Substitutions in a nanobody against a response regulatory domain

The target is a response regulatory domain-containing protein from Candidatus Omnitrophota.

Target sequence: MMPMMDQEEGGGSKIKSILIIDDEKDILDSLSGYLERNGYDVEAADNGAEGLRLVRDRRPDLVILDLMLPDIDGSDIAARLLEDPLTSRIPIIFLTSIVRKSEQLKPRRVTKRCVVAKPCSPAEILGRVRSIIGPPRVS

Starting nanobody, numbered sequentially along the chain: QVQLVESGGGLVQSGDSLRLSCTASGRFSRILTMGWYRQAPGKRRELVADINLQGFTDYADSVKGRFTISRDNTKDTVYLQMNSLKPEDTAVYYCNAVYLSNLEEYWGKGTQVTVSS

Predicted complex (target, then binder):
Amino acid sequence: MMPMMDQEEGGGSKIKSILIIDDEKDILDSLSGYLERNGYDVEAADNGAEGLRLVRDRRPDLVILDLMLPDIDGSDIAARLLEDPLTSRIPIIFLTSIVRKSEQLKPRRVTKRCVVAKPCSPAEILGRVRSIIGPPRVS
Amino acid sequence: QVQLVESGGGLVQSGDSLRLSCTASGRFSRILTMGWYRQAPGKRRELVADINLQGFTDYADSVKGRFTISRDNTKDTVYLQMNSLKPEDTAVYYCNAVYLSNLEEYWGKGTQVTVSS
Repeated sequence: MMPMMDQEEGGGSKIKSILIIDDEKDILDSLSGYLERNGYDVEAADNGAEGLRLVRDRRPDLVILDLMLPDIDGSDIAARLLEDPLTSRIPIIFLTSIVRKSEQLKPRRVTKRCVVAKPCSPAEILGRVRSIIGPPRVS
Repeated sequence: QVQLVESGGGLVQSGDSLRLSCTASGRFSRILTMGWYRQAPGKRRELVADINLQGFTDYADSVKGRFTISRDNTKDTVYLQMNSLKPEDTAVYYCNAVYLSNLEEYWGKGTQVTVSS
């Protein structure tokens, strides 16, 4: 009697995960929905303290971080993530209100890659997500 | 007041190595990227290497494989290890930092690197 073999191919595939930290509910809902429809696993936090807890607990593949949060300066969140070995390698996209400065950074690819000016389209965010962590499935 | 201070420049021979360092003081936010530019006489200032706060790097094609940029976020210091130096690497090397909160660039005064044959 031949042993039963699992015929499903996707058993070893991992879906890449994203955490969004932004206090604006409408942005969280629309961006989360857009990224989920495009195949990523998405969670959201509406404040810095919850965001930090979730990054540590979930270890997402990417963090999208609004610099303006109600409780903790977004740059201090970034510093905290870099100081912890468990989270220090998780890439971060920063959402900023400084539109003109973002345009001036074009020659600096690593600088431009990690900032997106608000207001931003979900499609622009998806482009940056794909550029940094690739498509939603690993191999 | 933000100040960027470079060190480690000098006169060396072709094939030698040098290590540049640059420390930023007067921090008012985290530094998003630190980098090195260079300017040879009669030429435009060009980006040599760039590194963001998480360690992602980019290099000019002319230095790939020879130069390595690294960064110590606890000291707001960036390093450039320059191996297999060539006369074409002769330039003033400038430290640059882009701060996260305002996306403004700040520059050091530069350090001379001279590579003789």

All structures and binding effects described here are computed predictions, not experimental measurements.

1. The first mutant carries V98→F in CDR3, where the valine rests against target L105. The result is a large predicted loss, and the starting design is kept. No reliable binding pose emerges, so the cause is uncertain, but the ring may be too bulky for the space beside L105.

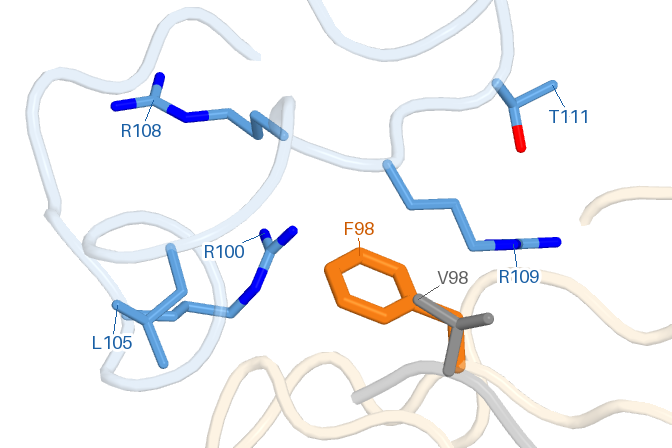
V98→F near target L105, R108 and T111, with the old side chain in gray, the new one in orange and target residues in blue. Only one of the repeated predictions is pictured each time, with dashes for its possible hydrogen bonds; the text counts only contacts that most of the models share.

2. F56→V/L103→I/E104→T alters CDR2 and CDR3. Nanobody F56 lies against target P91, L103 contacts target I98, K101 and L105, and E104 forms a salt bridge with K101. This mutant also suffers a large predicted loss. It cannot be placed confidently on the target; removing an aromatic ring, reshaping a hydrophobic contact and breaking a charge pair could each contribute.

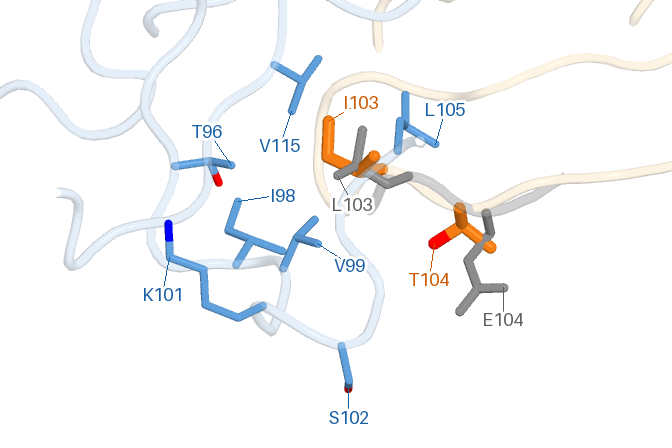
L103→I/E104→T with target I98, K101, S102 and L105.

3. T57→G/D58→E/L103→F changes the same loops. Nanobody T57 only grazes target V110, D58 contacts V110 and pairs with target R109, and L103 sits against the target's I98, K101 and L105. A predicted loss follows. G57 makes no stable contact, E58 moves its salt bridge to target R113, and F103 keeps L105 while shifting toward target L67, T96, V99 and V115. Nanobody L53, Q54 and E104 lose packing on target F94, L82 and K101, respectively, suggesting that the new contacts come at the expense of the wider fit.

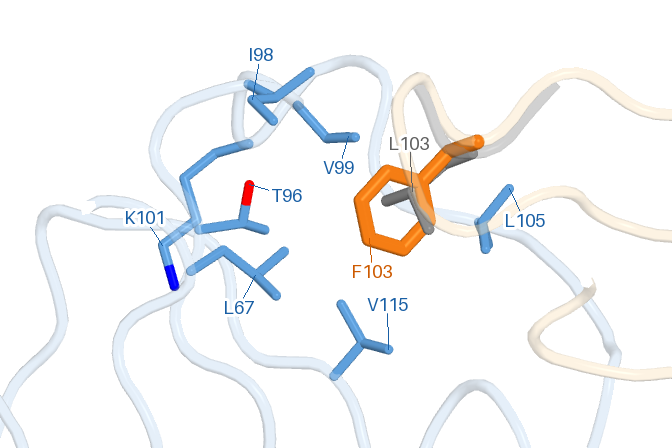
L103→F among target L67, T96, V99, L105 and V115.

4. L100→E replaces a CDR3 leucine that nestles against target L67, S75 and F94. The predicted loss is large. The model finds no dependable pose, plausibly because a carboxylate is costly to bury against leucine and phenylalanine.

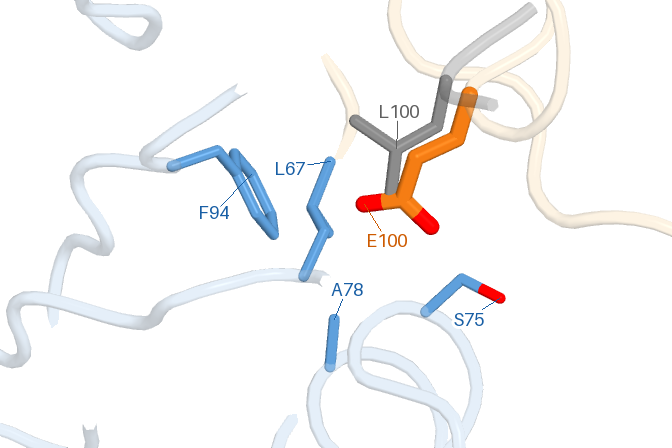
L100→E laid onto the earlier design's pose, with target L67, S75, A78 and F94.

5. L100→Y puts an aromatic residue in place of the same leucine, beside target L67, S75 and F94. Again there is a large predicted loss, and the starting design remains the best design so far. The pose is unresolved, but the site may be too tight for a rigid ring with a polar tip.

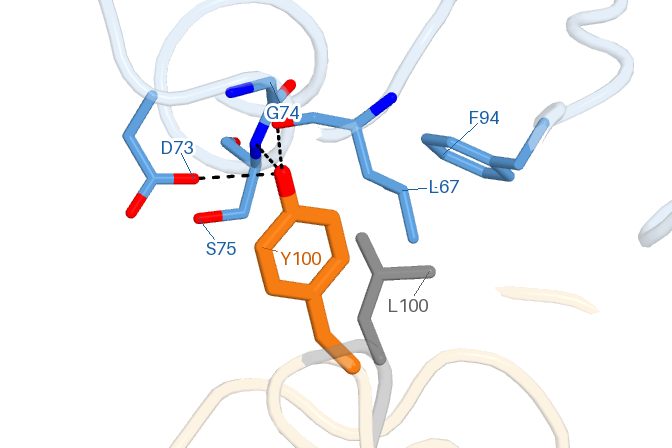
L100→Y with target L67, S75 and F94.

6. F28→L changes a CDR1 residue that has no steady contact with the target. It gives a predicted gain and becomes the best design so far. L28 makes no lasting contact either, but its neighbor S29 now packs against target A79 and L82 and hydrogen-bonds to E83. Nanobody Q54 gives up packing on target L82 and I92 and a hydrogen bond to the I90 backbone. The benefit is probably indirect, through the way CDR1 settles on the target helix.

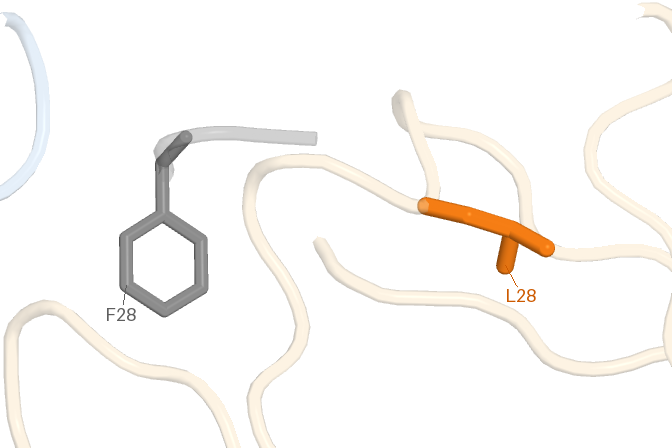
F28→L with the old binder laid onto the new pose and no target residue close enough to be drawn.

7. On the F28→L background, L100→M exchanges the leucine touching target L67, S75 and F94 for an unbranched side chain. The substitution brings a large predicted loss. M100 retains S75 and F94 but misses L67, and nanobody S29 loses its new contacts, although Q54 regains its bond to target I90. Hydrophobicity alone appears insufficient here, and leucine's branched shape may matter.

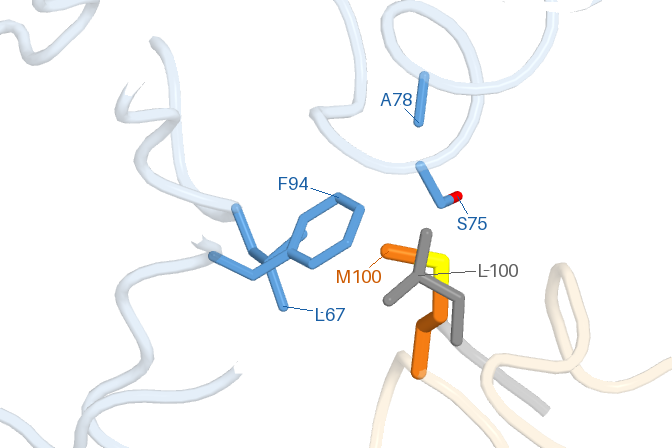
L100→M with target L67, S75, A78 and F94.

8. N96→Y replaces an asparagine at the base of CDR3 that hydrogen-bonds to target R108. The outcome is a predicted loss. Y96 packs against R108 without that bond, and nanobody S29 again loses its contacts. Gains elsewhere, including a salt bridge from nanobody R30 to target E83, do not compensate. The arginine seems better served by a small polar partner.

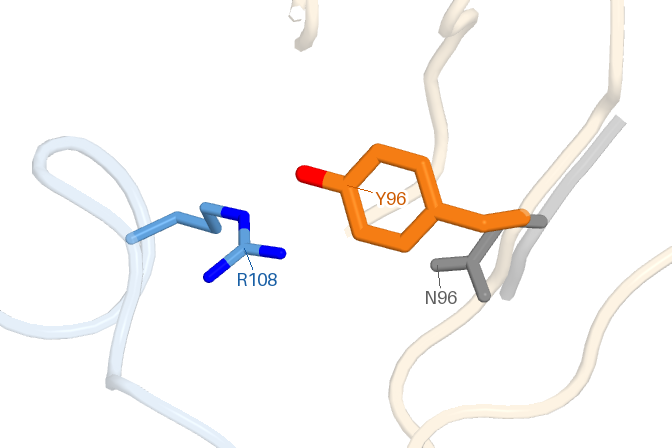
N96→Y beside target R108.

9. T33→V/D50→L/S101→T spans all three CDRs. Nanobody T33 hydrogen-bonds to target T111 and D50 forms a salt bridge with target R108, both also touching V110, while S101 brushes target S75 and I98. Together the substitutions produce a large predicted loss. V33 and L50 pack against target Q104, and T101 hydrogen-bonds to S75. However, R108 loses its polar links to nanobody positions 50, 96 and 105, and nanobody L100 leaves target L67. Collapse of the R108 network is a likely cause, though no substitution is isolated.

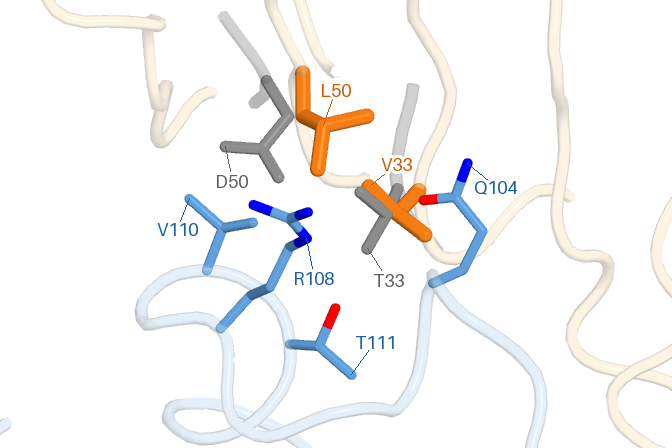
T33→V/D50→L with target Q104, R108, V110 and T111.

10. F56→L removes the CDR2 ring, which in the best design so far lies against target V110 and R113. A large predicted loss results. L56 keeps both contacts and adds target I132, while nanobody S29 disengages from the target. The local contacts do not explain the drop, although a flat ring may cover this surface better than an aliphatic chain.

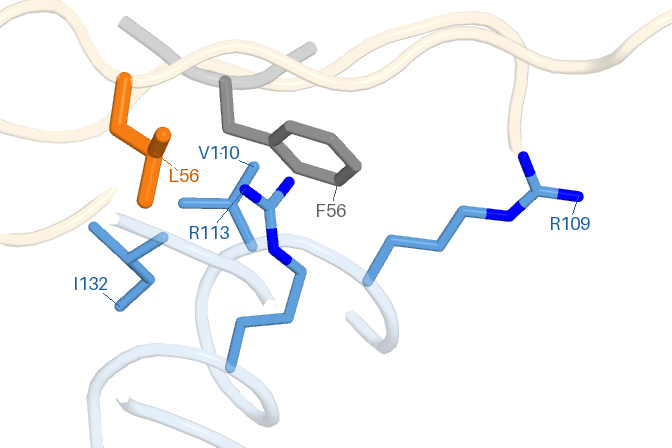
F56→L with target V110, R113 and I132.

11. R30→Y/T33→V/Y99→R changes CDR1 and CDR3. Nanobody R30 contacts target A79 and forms a salt bridge with D76, T33 touches target V110 and hydrogen-bonds to T111, and Y99 has no stable target contact. The combination yields a predicted gain, and all three are carried forward with F28→L. Y30 hydrogen-bonds to D76 and covers S75, D76 and A79; V33 keeps V110 without the bond to T111; R99 stays unengaged. Nanobody Y37 and Q54 also pick up packing on target R108 and I92, respectively. Broader coverage of the helix by tyrosine may help, but the credit cannot be divided.

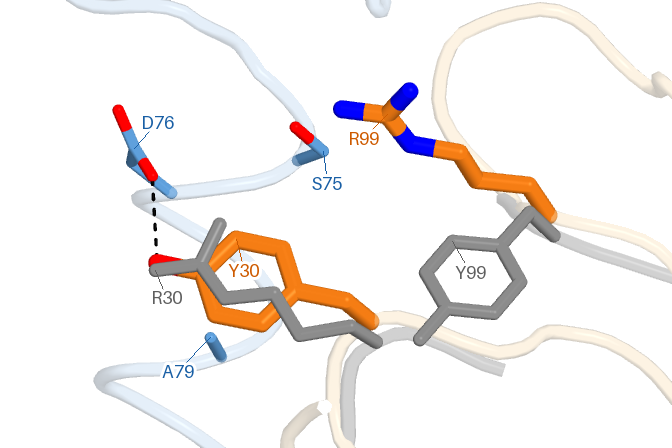
R30→Y/Y99→R with target S75, D76 and A79.

12. Y30→E/T57→I/D58→E replaces the tyrosine on target S75, D76 and A79, the threonine grazing target V110, and the aspartate paired with target R109. This mutant shows a predicted loss. I57 remains peripheral, and E58 keeps the salt bridge while adding a hydrogen bond to the R109 backbone. E30 gives up the ring's packing and places a negative charge near D76, making it the likeliest contributor.

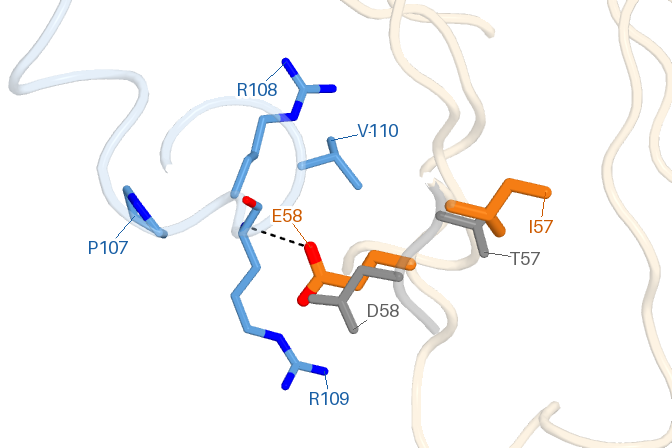
T57→I/D58→E with target R108, R109 and V110.

13. L100→S shortens the CDR3 side chain that contacts target L67, S75 and F94. It incurs a large predicted loss. S100 hardly reaches L67 and S75 and loses F94, while nanobody S29 separates from target L82 and E83. Serine probably leaves the site underfilled, consistent with a need for both leucine's shape and its nonpolar character.

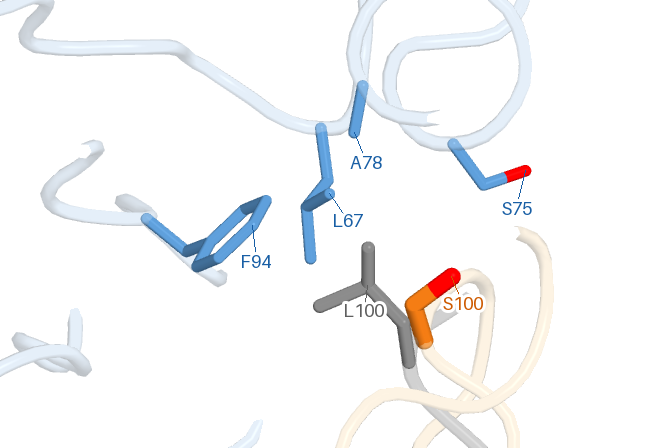
L100→S with target L67, S75, A78 and F94.

14. V33→A/L53→A/D58→R affects CDR1 and CDR2. Nanobody V33 touches target V110, L53 packs against target L82 and F94, and D58 pairs with target R109. The mutant registers a large predicted loss. No credible pose is obtained, but the alanines remove hydrophobic bulk and R58 would face another positive charge, so several causes are possible.

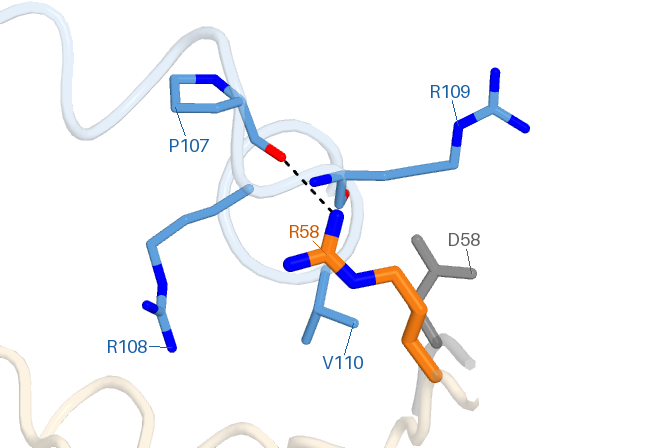
D58→R with target R108, R109 and V110.

15. F56→W enlarges the CDR2 ring, which at this stage contacts only target R113. A predicted gain makes this the best design so far. W56 spans target V110, R113, C114 and I132. Since leucine also reached I132 but fared poorly, the advantage probably lies in the broad aromatic face of the indole.

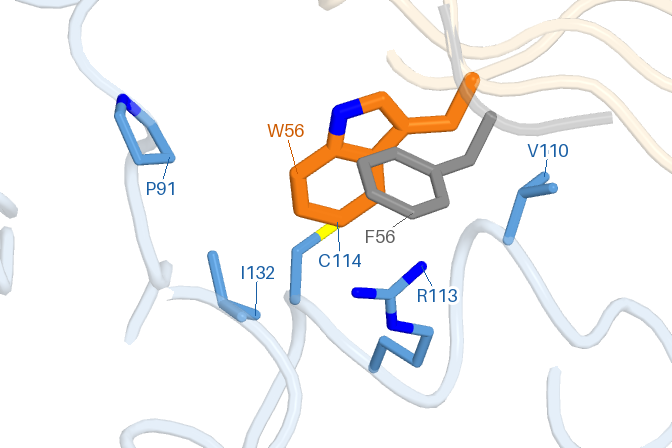
F56→W with target V110, R113, C114 and I132.

16. Q54→N shortens a CDR2 residue that packs on target P91 and I92 and hydrogen-bonds to the I92 backbone. Predicted binding is essentially unchanged, and Q54 is retained. N54 loses the packing on I92 but keeps P91 and the hydrogen bond, suggesting that either amide can serve.

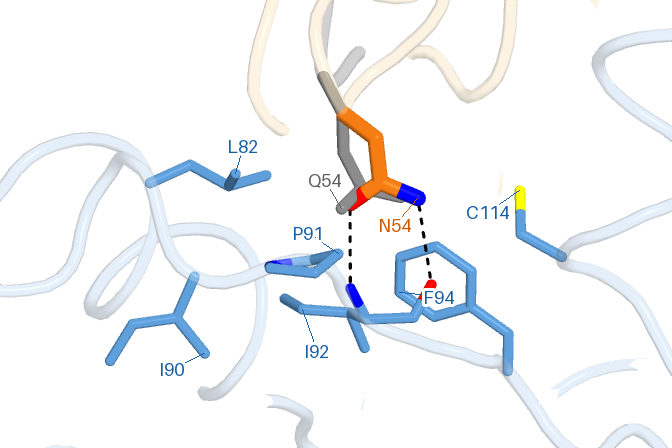
Q54→N with target P91, I92 and F94.

The best design overall is mutant 15, carrying F28→L/R30→Y/T33→V/F56→W/Y99→R. It shows a large predicted gain over the start, and its interface is modelled with confidence.

Final sequence: QVQLVESGGGLVQSGDSLRLSCTASGRLSYILVMGWYRQAPGKRRELVADINLQGWTDYADSVKGRFTISRDNTKDTVYLQMNSLKPEDTAVYYCNAVRLSNLEEYWGKGTQVTVSS

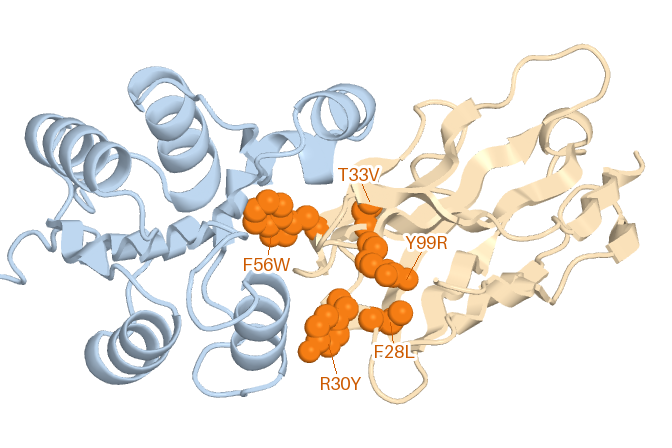
The whole final complex, with the target in pale blue, the nanobody in pale orange and side chains that differ from the start as orange spheres.

The predictions favor a binder with closely fitted hydrophobic residues flanked by complementary charges. Leucine at nanobody position 100, against target L67, S75 and F94, is the clearest preference: glutamate, tyrosine, methionine and serine each give a large predicted loss. Position 98 favors valine over phenylalanine beside target L105, whereas position 56 favors a large aromatic residue, best of all tryptophan, over target V110, R113, C114 and I132. Nanobody L53 and L103 add hydrophobic contacts, although neither is tested alone.

On the target helix bearing S75 to E83, the favored arrangement has nanobody Y30 bonded to D76 and S29 to E83, apparently helped by L28. Nanobody position 54 accepts either amide against the target I92 backbone. The target's basic residues are met by acidic or polar nanobody side chains: R108 by D50, N96 and E105, R109 by D58, and K101 by E104. The predictions argue against stripping polar partners from R108 and, less directly because these substitutions come in combinations, against placing an acid near target D76 or a base opposite target R109.